The target is a lasso peptide biosynthesis PqqD family chaperone from Streptomyces.

Target sequence: MTVKLRGHVSLAPTEDGVALLDEDSGDYWALNPTGAVVLRTLLDGGTPGEATRQIAQEYSVDAGTAQHDVEELVAALRRARLIETTPGGPQGDDPR

Starting binder: PKELEATIYIDAEEVPESQRLKLIEKLLELRPEIEGISMLKVSMRPVEDEDGNPVLRIILTAYTDQETITKEVKFFAEETGLTLTLDFPDN

Folding the sequences together gives this model.
Amino acid sequence: MTVKLRGHVSLAPTEDGVALLDEDSGDYWALNPTGAVVLRTLLDGGTPGEATRQIAQEYSVDAGTAQHDVEELVAALRRARLIETTPGGPQGDDPR
Amino acid sequence: PKELEATIYIDAEEVPESQRLKLIEKLLELRPEIEGISMLKVSMRPVEDEDGNPVLRIILTAYTDQETITKEVKFFAEETGLTLTLDFPDN
């Protein structure tokens, strides 16, 4: 899975997290520090699995809980039309 | 807690257009503390009341309860000195 901001979405750091602006709707979102780490990891080209490991380690949260939290955030961001996702597996043909 | 939508109305004359971004920044600080990841949505729209007076309608969406968000909004009003009305129309 590859994650990008949609073209109308701006991102700005906050003191303890990150804010997103949808320039088309004028709506704003704030993420807490854990959410900011996940989003930053994904936007830098990381996978949901990498984000999961990062917050599990950084915030001492078990991997299953961290995985659920990452999945819920991605779903929420997609539902809000703030991000685009594409399949992150091998590109092109990979017959087995 | 559940996902809650709270609506705030502020007289637009209290917040000139040049100050509205700062208001949004302060509103984004209201995000409720929960374990894990939290997200707060702030939607601000200038509208008119029934008399044609300009009002800012602000919708806050967060995973919280009504008592918690009421306390946060009340504290926000006291700190900013803004006159506001709080409503929970979709509860």
């Amino acid at each position: 899975m590859t994650v990008k901001l949609r073209g109308h979405v701006s991102l700005a750091p906050t003191e303890d997290g990150v804010a997103l602006l949808d320039e088309d709707s004028g709506d704003y979102w704030a993420l807490n520090p854990t959410g900011a780490v996940v989003l930053r990891t994904l936007l830098d080209g990381g996978t949901p699995g990498e984000a999961t490991r990062q917050i599990a380690q950084e915030y001492s949260v078990d991997a299953g809980t961290a995985q659920h939290d990452v999945e819920e955030l991605v779903a929420a961001l997609r539902r809000a039309r703030l991000i685009e996702t594409t399949p992150g597996g091998p590109q092109g043909d990979d017959p087995r | 807690p559940k996902e809650l939508e709270a609506t705030i109305y502020i007289d637009a004359e209290e917040v000139p257009e040049s100050q509205r971004l700062k208001l949004i920044e302060k509103l984004l600080e209201l995000r409720p503390e929960i374990e894990g990841i939290s997200m707060l949505k702030v939607s601000m729209r200038p509208v008119e009341d029934e008399d044609g007076n300009p009002v800012l309608r602000i919708i806050l969406t967060a995973y919280t309860d009504q008592e918690t968000i009421t306390k946060e909004v009340k504290f926000f009003a006291e700190e900013t000195g803004l006159t506001l009305t709080l409503d929970f129309p979709d509860n």

Nothing here is measured in a lab; every structure and every outcome is a computed prediction.

## Candidate 1: L40→F and R45→H

L40→F with R45→H leaves the binder's predicted hold looser than that of the template, the best design so far. Position 40, on the binder's second strand, keeps its backbone hydrogen bond to target A30. Further along, R45 makes a salt bridge with target D27 and a hydrogen bond to the backbone of target S25, whereas the shorter, mostly neutral histidine only grazes D27. That loss could matter, but the two substitutions aren't separated here.

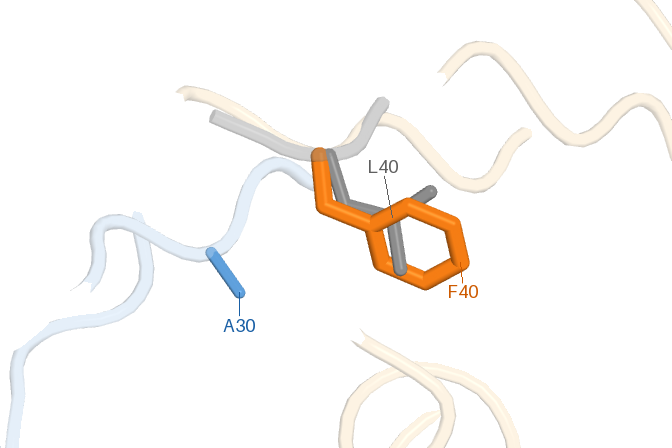
L40→F beside target A30, with the old side chain gray, the new one orange and the target's residues blue. In every panel, a dashed line is a polar contact in that particular model; the text follows the consensus of the predictions, so the two can differ.

## Candidate 2: I37→L and K41→R

Together, I37→L and K41→R are expected to weaken the complex. In the loop before the strand, leucine keeps isoleucine's contacts with target T34, D69 and L73 but misses G35. R41 preserves the salt bridge to target D27 and the packing on W29, while binder S38 loses a hydrogen bond to target N32. Both substitutions are conservative, so shape may matter here as well as chemistry.

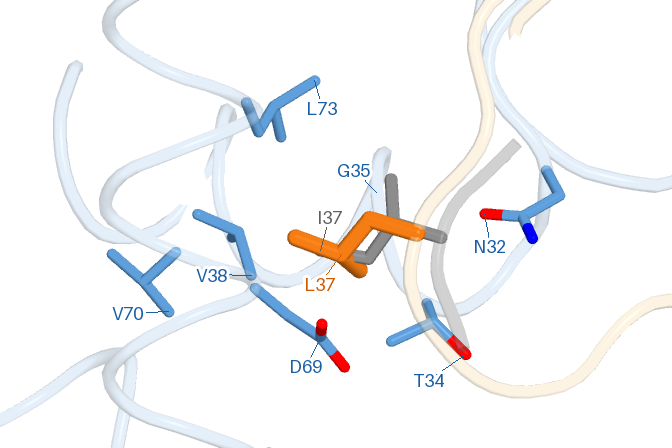
I37→L among target N32, T34, G35, D69 and L73.

## Candidate 3: S38→G

With S38→G, the binder underperforms the template in the prediction. Loop residue S38 engages target N32 through both backbone and side chain. Glycine has no hydroxyl and keeps only the backbone-to-backbone hydrogen bond, which plausibly explains the drop.

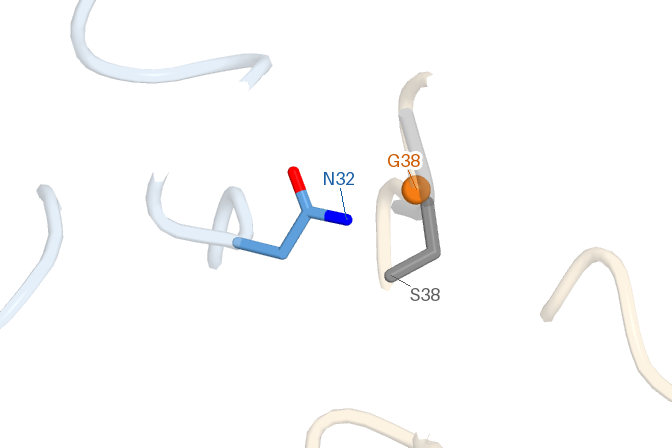
S38→G next to target N32.

## Candidate 4: S38→G and T68→S

S38→G paired with T68→S tightens the modelled hold. Glycine again keeps just the backbone bond to target N32, and position 68, in the binder's second helix, has no steady target contact either way. Since S38→G alone does worse, T68→S seems to make the difference in this pairing, though the contacts don't show how. Both go into the template.

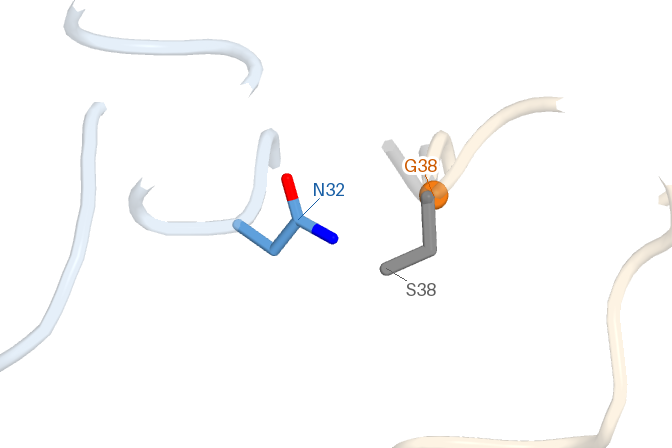
S38→G with target N32.

## Candidate 5: S43→R

S43→R is expected to weaken the complex. On the strand, serine's hydrogen bond to target D27 becomes a salt bridge, which sounds attractive. But binder K41 and R45 already pair with D27, so another long cation may just add crowding and repulsion.

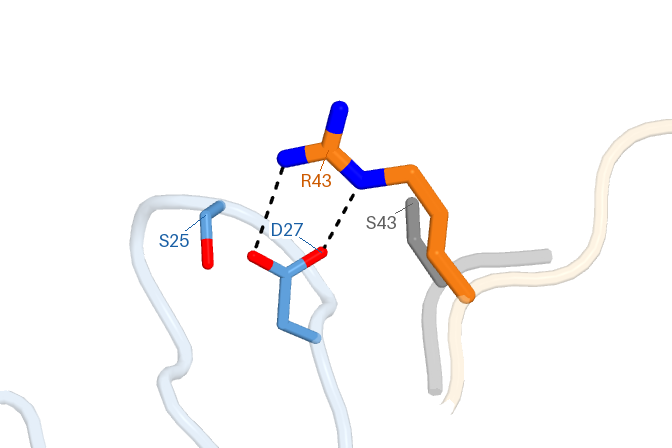
S43→R near target S25 and D27.

## Candidate 6: G38→P and S68→G

Carrying G38→P and S68→G, the binder is predicted to perform about like the template. Proline has no backbone NH, and the hydrogen bond to target N32 gives way to glancing contact with A30, L31 and N32. Position 68 still makes no steady contact. That bond appears dispensable in this combination, but neither substitution is kept.

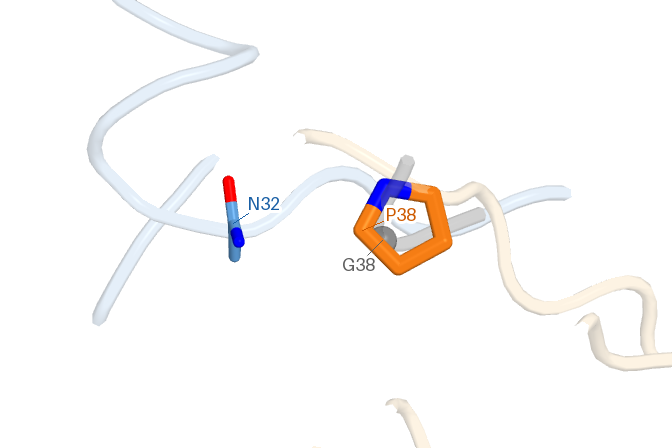
G38→P beside target N32.

## Candidate 7: L40→F

L40→F on its own leaves the predicted hold much looser. The backbone bond to target A30 survives and the ring adds packing on that residue, so the contacts don't explain the loss. One possibility is that phenylalanine fits poorly among the binder's own side chains.

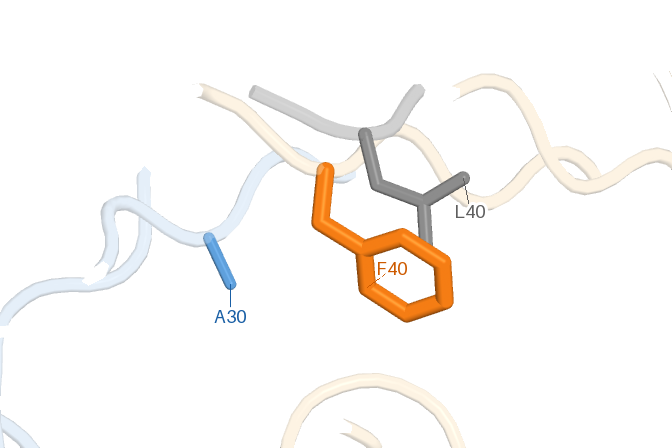
L40→F against target A30.

## Candidate 8: M39→R

M39→R is expected to leave the complex essentially unchanged. At the start of the strand, methionine lies on a hydrophobic patch formed by target W29, L31, A76 and L77. Arginine keeps only A76 and brings its charge close to target R79, while binder R31 regains a contact with target N32. The contacts don't explain this tolerance well, and M39 stays.

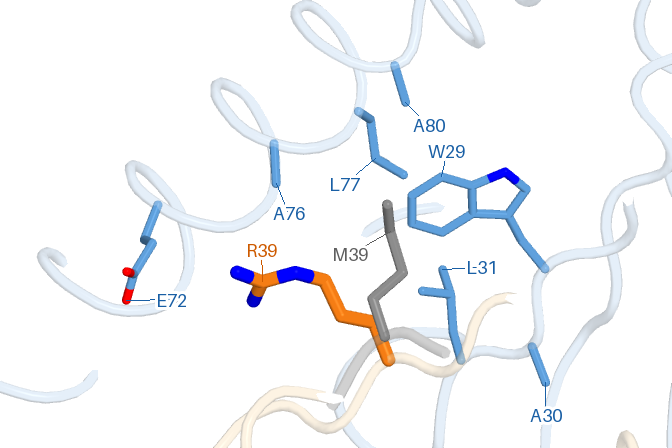
M39→R among target W29, L31, A76 and L77.

## Candidate 9: G38→F and K41→I

With G38→F and K41→I, the binder falls far short of the template in the model. It also docks differently. F38 still hydrogen bonds to target N32 through its backbone, but I41 cannot form lysine's salt bridge with target D27 and instead packs on W29, L31, L73 and L77. That is largely M39's patch, suggesting that the strand has slipped, though either substitution could be responsible.

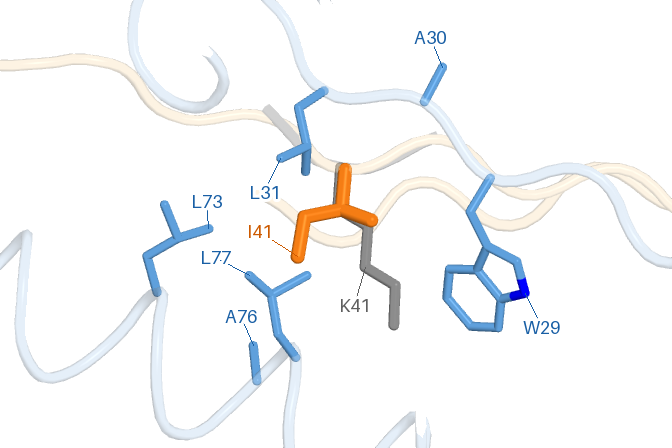
K41→I near target W29, L31, L73 and L77, with the old binder laid onto the new pose.

## Candidate 10: I69→M

I69→M makes the computed hold tighter. Neither side chain at this second-helix position steadily touches the target. Elsewhere, binder E29 gains packing on target E15 and a hydrogen bond to its backbone. The effect is presumably indirect, perhaps through repacking within the binder, and M69 joins the template.

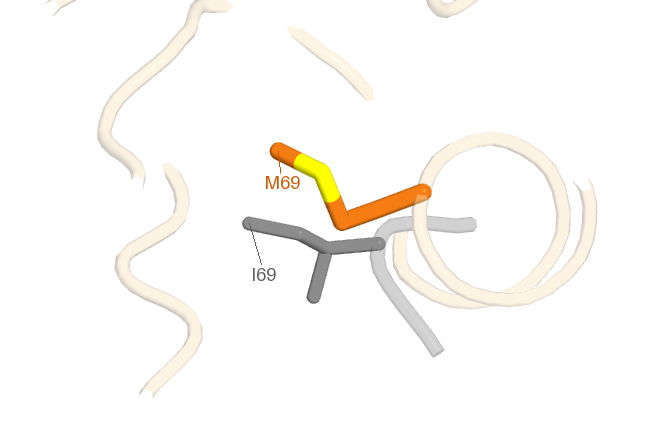
I69→M, with no target residue close enough to be drawn.

## Candidate 11: L28→P and M39→I

L28→P plus M39→I is expected to weaken the complex greatly. In the binder's first helix, L28 packs on target Y28, W29 and A30; proline reaches only Y28 and tends to disrupt helices. The shorter, branched I39 keeps target W29, L31 and L73 but loses A76 and L77. Two hydrophobic contact areas shrink at once, so the blame can't be divided.

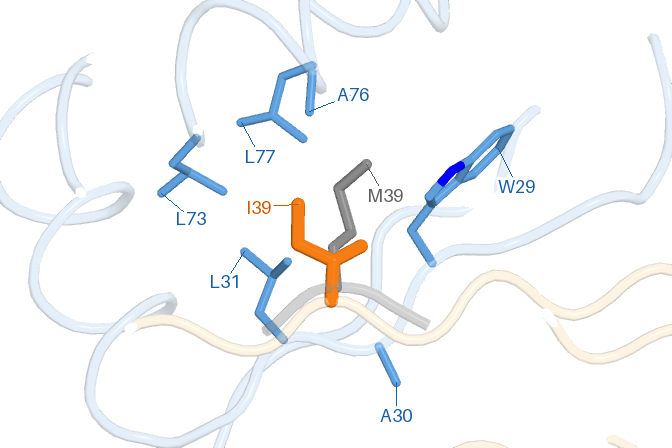
M39→I among target W29, L31, L73, A76 and L77.

## Candidate 12: V42→E

With V42→E, the binder badly underperforms the template in the prediction. V42 pairs its backbone with target Y28, and with glutamate there is no reliable docked structure to inspect. Valine's compact, branched, nonpolar side chain favors a strand, so a longer, charged one may upset this pairing or the binder's own packing.

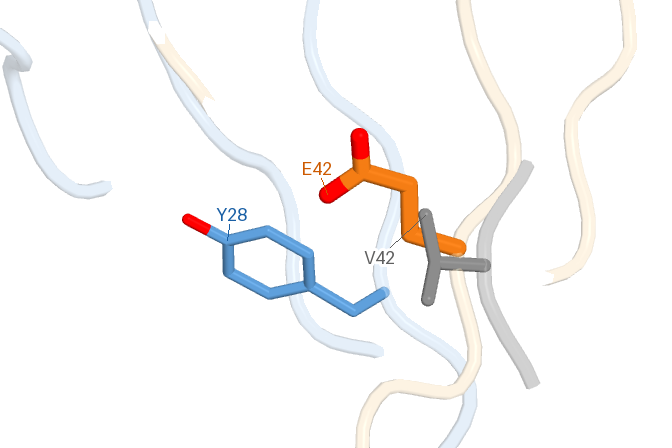
V42→E beside target Y28.

## Candidate 13: L40→M and K41→S

L40→M with K41→S leaves the modelled hold far looser. M40 keeps the backbone bond to target A30. S41 still touches target W29 but cannot make the salt bridge to D27, and binder R31 also loses its bridge to target D16. Losing both charge pairs is a plausible cause, though methionine may contribute.

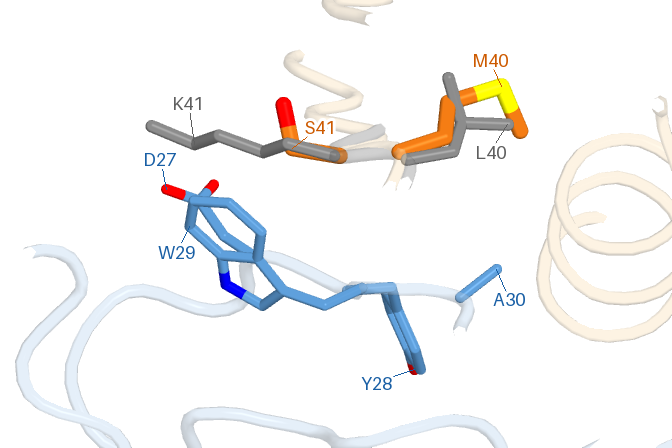
L40→M and K41→S along target D27, Y28, W29 and A30.

## Candidate 14: L40→H

L40→H is expected to leave the complex about as strong as before. Histidine keeps the backbone bond to target A30 and adds packing on it, just as phenylalanine does with a much poorer result. So a ring as such isn't the problem, and the contacts at this position don't distinguish the two. The template keeps leucine.

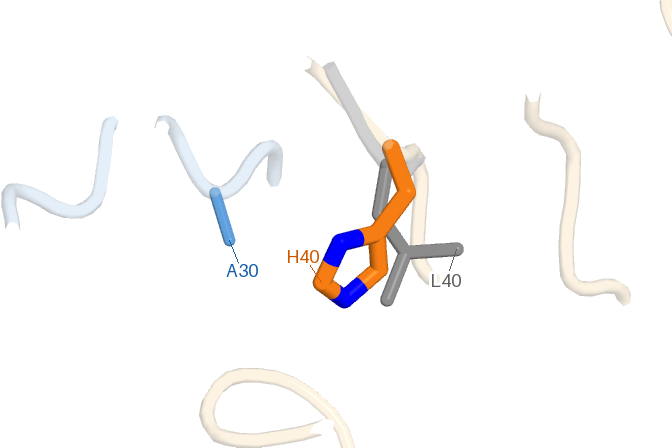
L40→H against target A30.

## Candidate 15: P1→S and I37→P

With P1→S and I37→P, the binder outperforms the template in the model. Its N-terminal residue has no steady target contact before or after. Position 37 moves from target T34, I55, D69 and L73 to E72, L73 and A76 on a target helix, and binder E29 loses its contacts with target E15 but also stops sitting near the like-charged D16. Proline may stiffen the loop in a useful shape, although it isn't tested alone. Both substitutions are carried forward.

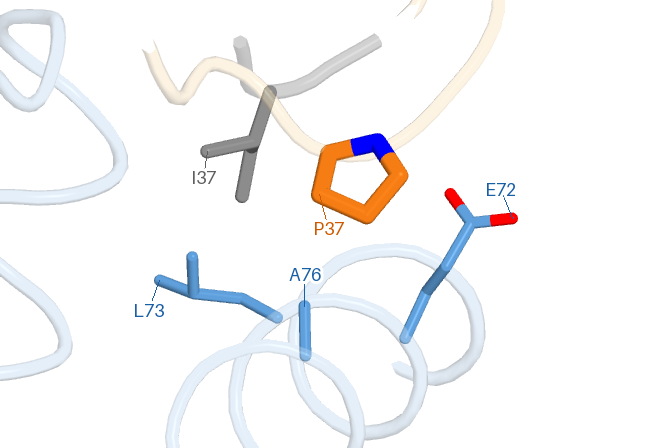
I37→P near target E72, L73 and A76, with the old binder laid onto the new pose.

## Candidate 16: V42→E and R45→K

V42→E with R45→K loosens the predicted hold severely. The model cannot place the binder with confidence, so the fate of the strand's bonds to target Y28, S25 and D27 is unclear. V42→E alone does the same on an earlier template, so this says little about lysine at 45.

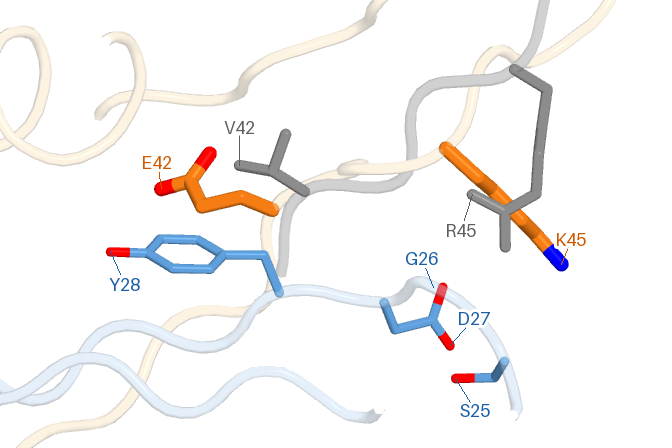
V42→E and R45→K near target S25, G26, D27 and Y28.

## Candidate 17: V42→Y and R45→L

V42→Y and R45→L together are expected to weaken the complex sharply. Again, no dependable binding arrangement emerges. Tyrosine is much bulkier than the valine paired with target Y28, and leucine can replace neither of arginine's polar contacts with target S25 and D27. Either could be costly.

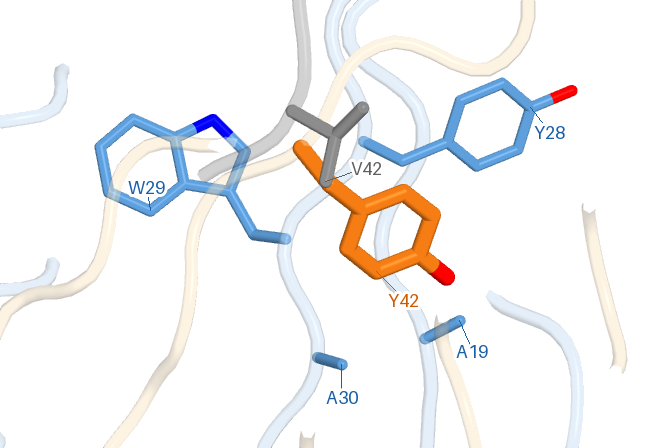
V42→Y among target A19, Y28, W29 and A30.

## Candidate 18: L40→N

With L40→N, the binder is predicted to do far worse than the template. The backbone bond to target A30 persists, but binder P37 shifts from target E72 and A76 toward T34 and I55, and M39 loses target L73. Asparagine is a poor strand former and may unsettle the neighboring loop. Polarity alone seems an unlikely explanation, since histidine is tolerated.

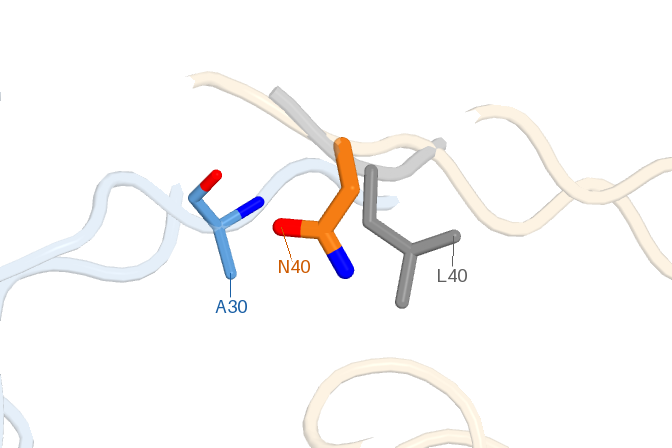
L40→N beside target A30.

## What the predictions favor

The best design overall is candidate 15, which carries P1→S, I37→P, S38→G, T68→S and I69→M. It is predicted to bind far better than the starting binder, with a confidently modelled interface.

Final binder: SKELEATIYIDAEEVPESQRLKLIEKLLELRPEIEGPGMLKVSMRPVEDEDGNPVLRIILTAYTDQESMTKEVKFFAEETGLTLTLDFPDN

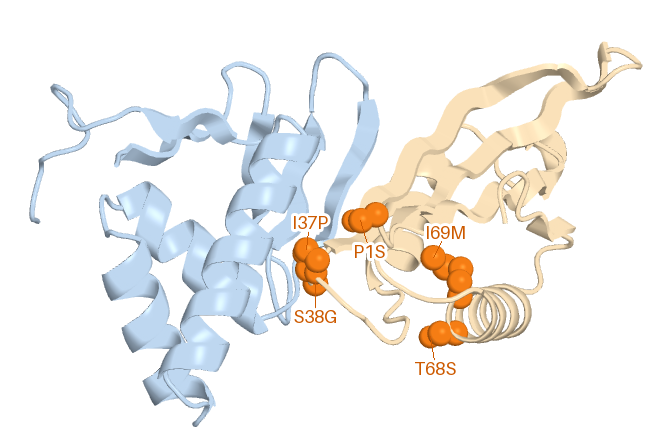
The final complex, with the target pale blue, the binder pale orange and the side chains that differ from the start as orange spheres.

The predictions favor a binder strand laid along the target's strand, with the backbones of binder L40 and V42 bonded to target A30 and Y28. Keep a compact, nonpolar valine at 42. Keep leucine at 40, where histidine is tolerated but phenylalanine and asparagine are costly even though the backbone bond survives.

Target D27 is best served by binder K41 and R45 with a small hydrogen-bonding serine at 43, rather than another arginine. Binder R31 pairs with target D16, and Y63 hydrogen bonds to target R79.

For nonpolar contact, the favored design sets binder L21, I24 and L28 against target Y28, and M39 across target W29, L31, L73, A76 and L77, although arginine at 39 performs similarly. In the loop, P37 rests on the target helix and G38 bonds to target N32, each accepted only alongside another substitution. Binder positions 68 and 69 also seem to matter despite making no steady contact.

Avoid glutamate at 42, and be wary of tyrosine there, proline at 28, or removing the positive charge at 41 or 45. Those last changes appear only in pairs, but every candidate carrying one is predicted to bind more weakly.